# Designing a minibinder against a streptococcal dehydrogenase

The target was a dehydrogenase from Streptococcus, or possibly one domain of it. The binding site spanned strands, loops and a helical stretch, mixing hydrophobic patches with polar and positively charged side chains.

Target sequence: MRRLLSTMIKCNQDLPKNSLVVDMTLEKAAQLYENQVLTDTQHFRKIRLSESGLTLEVRFLKKQPVQWLSESTNSNQLEEKANKFLANDDQTINISQAAFAQFLEDTGDQNPIHREAPYVLPGAFLLEQVSDRLAIDYRRLHLRFYAPAVLDRTIQLMVKGRAIGLFQAGKLVAKGDYDHDGYLYCCRP

Starting binder, a helical chain of 64 residues: MTLKEKLEDVARKFPVDGLQKSIMKELMERYDAAEKESPEAVREVEKDYKIFPGIFMPADYAYQ

Structure prediction before any mutation:
């Protein structure tokens, strides 16, 4: 996984400063693809790449987020609260500084936002943390990102059926879902 | 309700800036092109639209 995430980071350093990773999908035992830019419009980029039996799709938003975030702050707080996630299972993720530093070293991510307080966590790191904590061997894992998470706070991983929520200090960080293998092939009509 | 109608409804309900209007314009143009191509192309535009409403939520980075 980390080599795949390293390639994703290195191949997209041409994006505007403060571009956002907004969506990630990881699939195991998937068809293998060469590194591709699938869409590249004025405001969006979608990429797909494969390594070692894993395929990753990533969606980026190319905007200047500082001005945008400041103008939308109040209305978005109300939507965040309305999206509160009810979970059947609940886990606390405590991220060690050493584990985070190792991730940055292994992927080659040099972004200062990850290396200066409050140490914003990369979406790719969060995807890996969720992957490591799912009780079921999944075939496909999807996360959509809504807000940044920082190193110094615990993260709540909430799972309801196949739905996933990540929260930090009451804020919605990410939503997603997973699928598992085997069942789909056994139940063909 | 079509994606175009949803985008127009969002634009009426929220004060949106020039960048947000530009993003909405792109999504509407891509929707019109996608309708002529395939249902799969429409679904791709809808995935980017679904990200767009989520990004209007405030991301407060001043967080210690």
């Amino acid at each position: 996984m980390r080599r795949l995430l390293s390639t994703m980071i290195k191949c997209n350093q041409d994006l505007p400063k403060n571009s956002l990773v907004v969506d990630m999908t990881l699939e195991k035992a998937a068809q293998l693809y060469e590194n591709q830019v699938l869409t590249d419009t004025q405001h969006f980029r979608k990429i797909r790449l494969s390594e070692s039996g894993l395929t990753l799709e990533v969606r980026f938003l190319k905007k200047q987020p500082v001005q945008w975030l400041s103008e939308s702050t109040n209305s978005n707080q109300l939507e965040e609260k309305a999206n509160k996630f009810l979970a059947n299972d609940d886990q606390t993720i405590n991220i060690s500084q050493a584990a985070f530093a190792q991730f940055l070293e292994d992927t080659g991510d040099q972004n200062p936002i990850h290396r200066e307080a409050p140490y914003v966590l990369p979406g790719a790191f969060l995807l890996e943390q969720v992957s490591d904590r799912l009780a079921i061997d999944y075939r496909r894992l999807h996360l959509r990102f809504y807000a940044p998470a920082v190193l110094d706070r615990t993260i709540q991983l909430m799972v309801k059926g196949r739905a996933i929520g990540l929260f930090q200090a009451g804020k919605l960080v990410a939503k997603g879902d997973y699928d598992h293998d085997g069942y789909l092939y056994c139940c063909r009509p | 309700m079509t994606l175009k109608e949803k985008l127009e409804d969002v634009a009426r309900k929220f004060p949106v800036d020039g960048l947000q209007k530009s993003i909405m314009k792109e999504l509407m143009e891509r929707y019109d092109a996608a309708e002529k191509e395939s249902p799969e192309a429409v679904r791709e535009v809808e995935k980017d639209y679904k990200i767009f409403p989520g990004i209007f939520m405030p991301a407060d980075y001043a967080y210690q």

All structures and binding outcomes described here were computed, not measured. Each candidate was made from the best design so far and compared with it.

## E26Y/D60E

The binder's Glu26, in helix 2, hydrogen-bonded to target Thr41 and the His43 backbone while lying against Phe44. Its Asp60, in helix 4, had no lasting contact. Predicted affinity fell sharply with E26Y/D60E. No reliable complex emerged, although losing the hydrogen-bonding carboxylate at position 26 was a plausible cause.

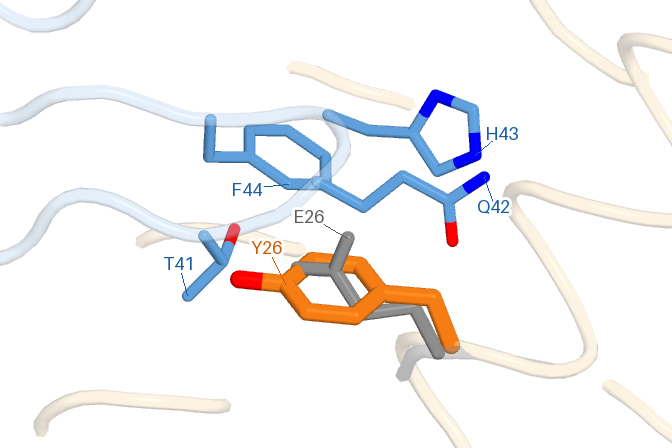
E26Y beside target Thr41, Gln42, His43 and Phe44, with the old side chain gray, the new one orange and target residues blue. Throughout, dashed lines are the polar contacts of just the one model drawn; the description keeps to bonds found in a majority of the models.

## F56L/D60E

This candidate paired D60E with a change at Phe56, in helix 3, which grazed target Trp68 and Ser72. The pair was predicted to be neutral and was not kept. The binder shifted, and neither new residue held a contact. This tolerance of D60E pointed to E26Y as the earlier liability.

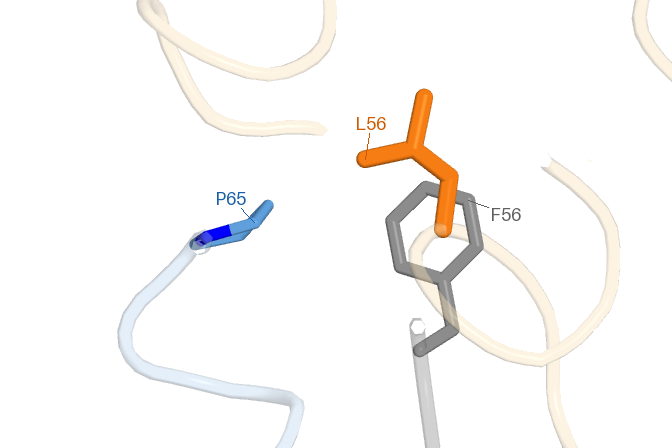
F56L near target Pro65.

## L27P/A59E

Leu27 of binder helix 2 rested on target Phe44, while Ala59 of helix 4 had no stable partner. L27P/A59E was predicted to be strongly deleterious. The binding mode became uncertain. Proline lacks the amide hydrogen that a helix uses and may have distorted helix 2, but the changes were not separated.

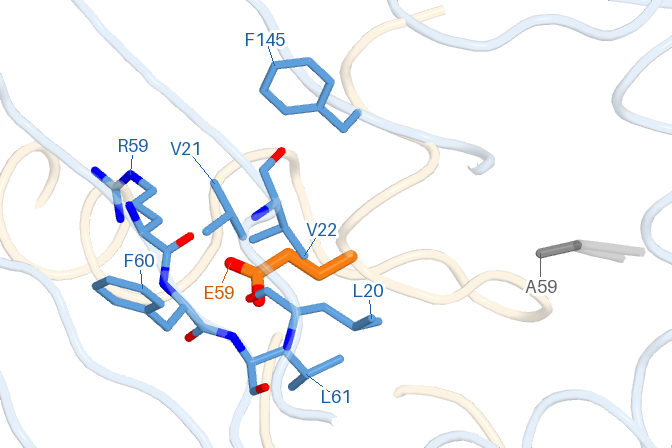
A59E with target residues including Val22, Arg59, Leu61 and Phe145.

## D48E/I55Y

In binder helix 3, Asp48 lay against target Phe44 and formed a salt bridge with Arg59, while Ile55 touched Val22 and Trp68. The D48E/I55Y candidate was predicted to bind more weakly. Glu48 preserved the aspartate's contacts, but Tyr55 traded Val22 for Leu20 as the binder shifted. The larger side chains may have fitted less well.

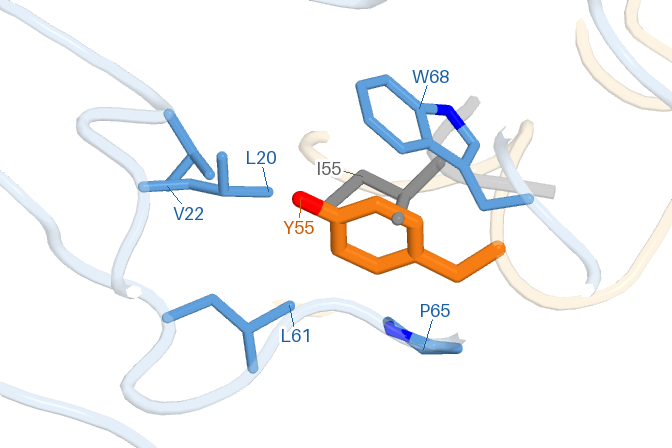
I55Y among target Leu20, Val22, Leu61, Pro65 and Trp68.

## P53L

Pro53 sat within binder helix 3, with no persistent target contact. With P53L, predicted affinity rose greatly, and this became the best design so far. Leu53 made no contact either, but the binder repositioned, bringing Ile55 onto target Pro65 and Phe56 onto target Leu61. Removing the proline probably let the helix present its hydrophobic face better.

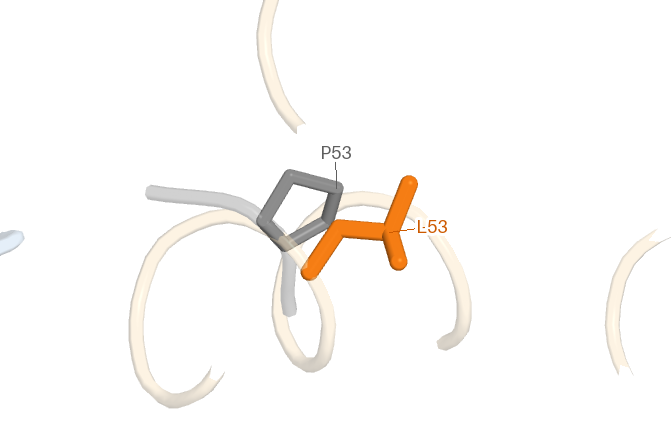
P53L, with no target residue close enough to be drawn.

## A59K

The binder's Ala59 now rested on target Leu78. A59K was predicted to be harmless but offered no gain, and was not retained. The lysine only brushed target Tyr146, suggesting that the small contact with Leu78 was dispensable.

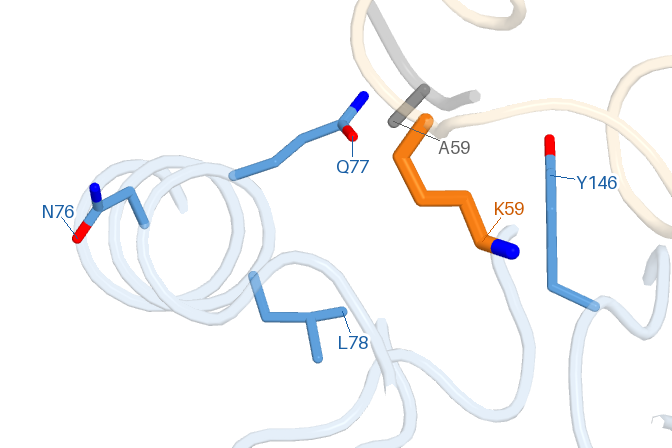
A59K near target Asn76, Gln77, Leu78 and Tyr146.

## L19M/D48A

Leu19 of binder helix 2 leaned on target Lys63, and Asp48 still met target Phe44 and Arg59. L19M/D48A was expected to reduce affinity severely. No dependable pose was found. Alanine cannot form a salt bridge, which made it the likelier cause, though methionine may have contributed.

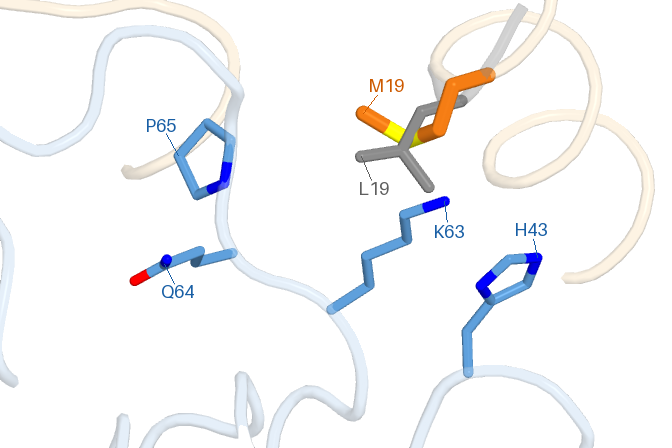
L19M beside target His43, Lys63, Gln64 and Pro65.

## E26R/P58E

The binder's Glu26 remained hydrogen-bonded to target Thr41 and His43, whereas Pro58, in a binder loop, held no contact. The model predicted far weaker binding for E26R/P58E and could not place the binder with confidence. Arginine donates hydrogen bonds where glutamate accepts them, so it probably suited this target loop poorly. The share of P58E was unknown.

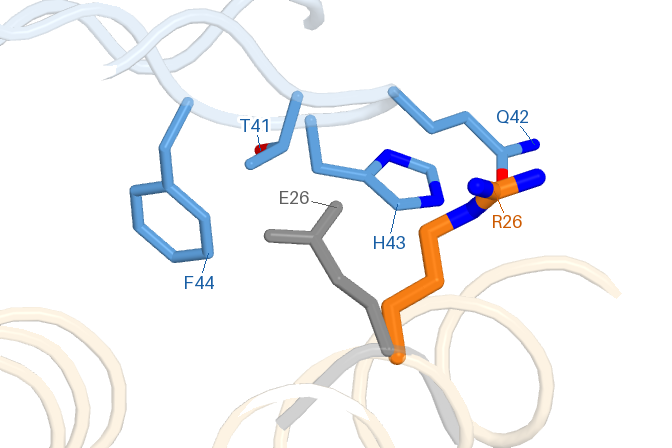
E26R beside target Thr41, Gln42, His43 and Phe44.

## G54Y/Y63T

Gly54 of binder helix 3 just reached target Tyr146, and Tyr63 of helix 4 covered target Leu78, Tyr146 and Leu172. Together, G54Y and Y63T were predicted to be harmful. Tyr54 packed against Tyr146, but Thr63 lost touch with the target. The new ring apparently did not compensate for uncovering the leucines.

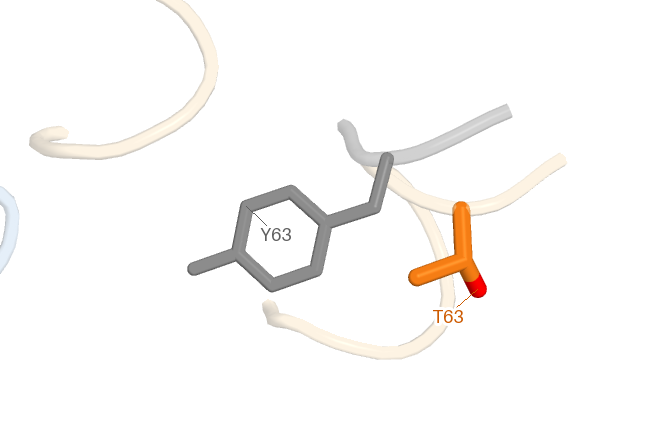
Y63T, with no target residue close enough to be drawn.

## E44I/A59M

Glu44 of binder helix 3 formed salt bridges with target Lys46 and Arg59, and the binder's Ala59 touched target Leu78. Predicted affinity fell with E44I/A59M. Ile44 only skimmed Arg59, while Met59 reached target Gln77 and Leu172, and binder Tyr63 lost Leu172. A new salt bridge from binder Lys47 to target Asp23 seemingly could not offset the lost charge pairs and altered packing.

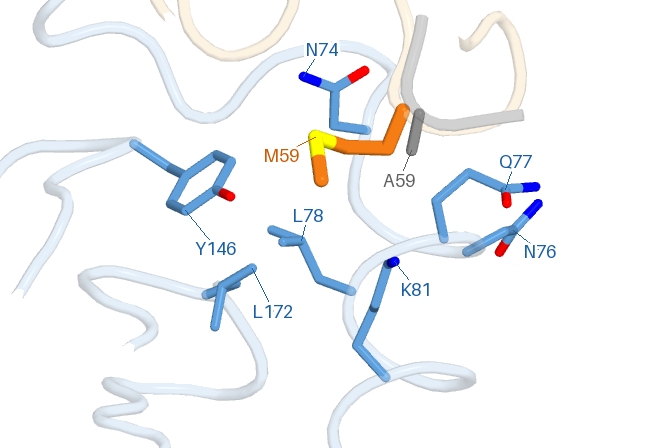
A59M among target residues including Gln77, Leu78, Tyr146 and Leu172.

## E26I

This candidate changed only Glu26, the binder's hydrogen-bonding partner for target Thr41 and His43. E26I was predicted to be highly deleterious. The binder adopted a different pose, with Ile26 against target His43 and Pro65 and the glutamate's hydrogen bonds gone. Hydrophobic contact seemed unable to replace the carboxylate, consistent with the tyrosine and arginine candidates.

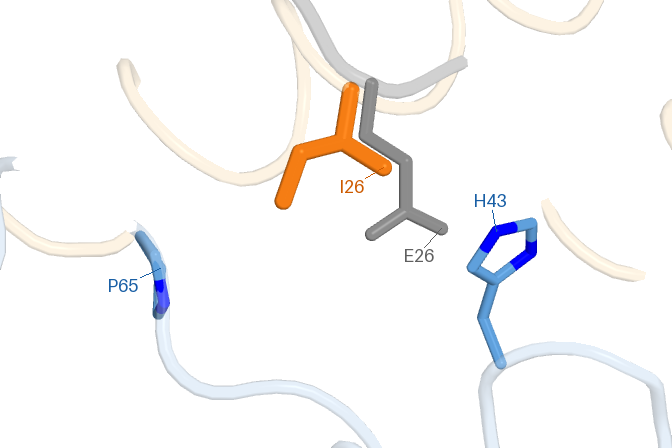
E26I near target His43 and Pro65.

## L19Y/I51K

The binder's Leu19 touched target Lys63, and Ile51 of helix 3 nestled against target Val22, Arg59 and Arg144. L19Y/I51K was expected to reduce affinity greatly.

Tyr19 added contacts with target His43 and Pro65 and hydrogen-bonded to the Lys63 backbone. Lys51 touched target Leu20 and Val22 and bonded to the Phe145 backbone, and binder Lys47 gained a backbone hydrogen bond with target Arg144. However, binder Ile55 lost Val22 and Tyr63 lost Leu172. A positive charge in a hydrophobic spot flanked by arginines may have cost more than the new bonds returned.

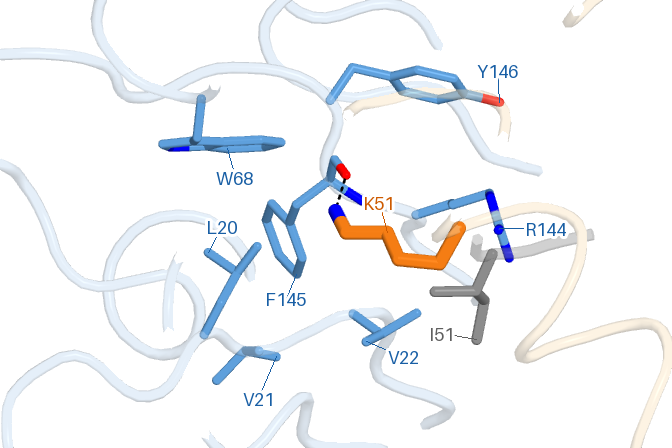
I51K among target residues including Leu20, Val22, Arg144 and Phe145.

## D48L/D60L

The binder's Asp48 paired with target Arg59 beside Phe44, and Asp60 now grazed target Leu78. A steep fall in affinity was predicted for D48L/D60L. As with the alanine at position 48, no trustworthy pose remained. Both candidates lacked the acid facing Arg59, a likely explanation, though each carried another change.

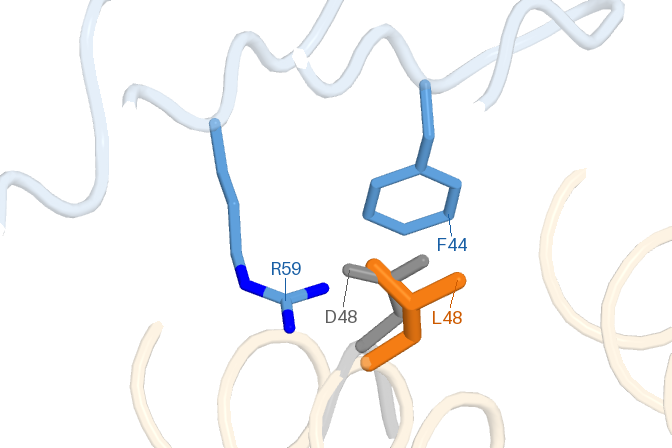
D48L beside target Phe44 and Arg59.

## E26A/E44I

These changes replaced binder Glu26, at the target's Thr41–Phe44 stretch, and binder Glu44, paired with target Lys46 and Arg59. The candidate was predicted to bind much more weakly, and its placement was unresolved. E44I had earlier appeared with a smaller predicted loss, so removing Glu26 probably accounted for much of this one.

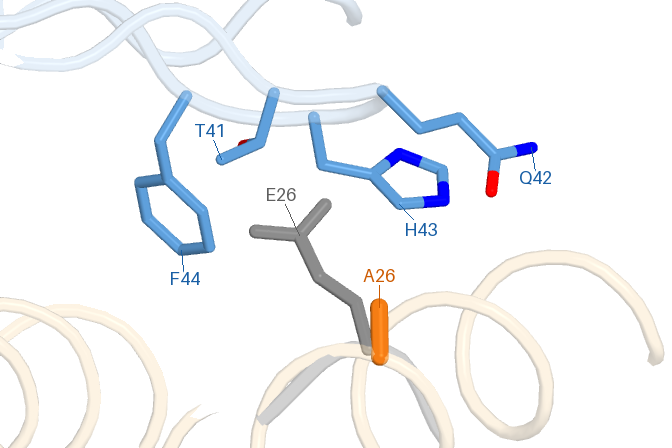
E26A beside target Thr41, Gln42, His43 and Phe44.

## L3F/K47E

Leu3, in binder helix 1, had no regular target contact. Lys47, in helix 3, lay against target Arg59, bringing like charges together. L3F/K47E was predicted to be beneficial and became the best design so far. Glu47 stayed against Arg59 and formed a salt bridge with target Arg144, and binder Glu44 gained packing on target Lys46. Phe3 made no contact. Turning repulsion into attraction was the likeliest reason, although an indirect effect of L3F could not be excluded.

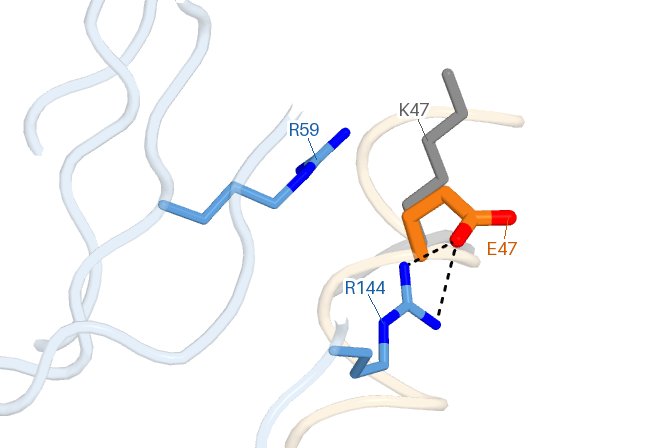
K47E with target Arg59 and Arg144.

## The resulting design

The best design overall carried L3F/K47E/P53L. It was predicted to bind far more tightly than the starting binder, with a confidently modelled interface.

Final sequence: MTFKEKLEDVARKFPVDGLQKSIMKELMERYDAAEKESPEAVREVEEDYKIFLGIFMPADYAYQ

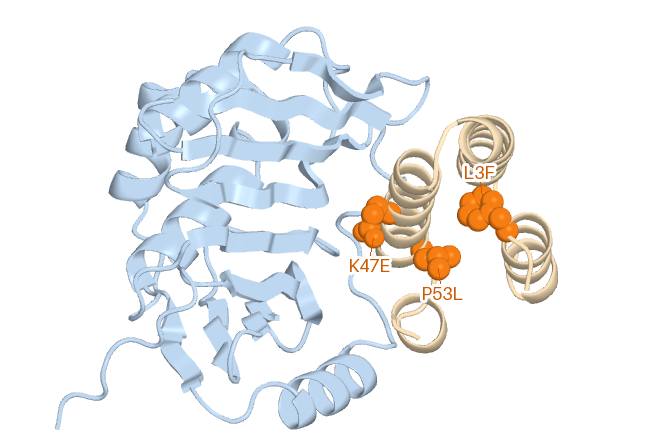
The final complex, with the target pale blue, the binder pale orange and side chains that differ from the start as orange spheres.

## What this target wants from a binder

The predictions favored glutamate at binder position 26, hydrogen-bonded to target Thr41 and the backbone of Gln42 and His43. Around it, binder Leu19, Ser22, Ile23, Leu27 and Arg30 completed the contacts of helix 2. On helix 3, they favored acidic side chains at positions 44, 47 and 48, facing the target's Lys46, Arg59 and Arg144.

Hydrophobic binder residues carried the rest: Ile51 and Ile55 on target Val22, Ile55 and Phe56 around Pro65, Trp68 and Leu61, and Tyr63 over Leu78, Tyr146 and Leu172. Leucine was preferred to proline at position 53, probably for helix shape.

The clearest change to avoid was replacing Glu26. On the weaker evidence of paired changes, the predictions also disfavored removing the acids at binder positions 44 and 48, lysine at 47 or 51, proline at 27, tyrosine at 55 and a small side chain at 63.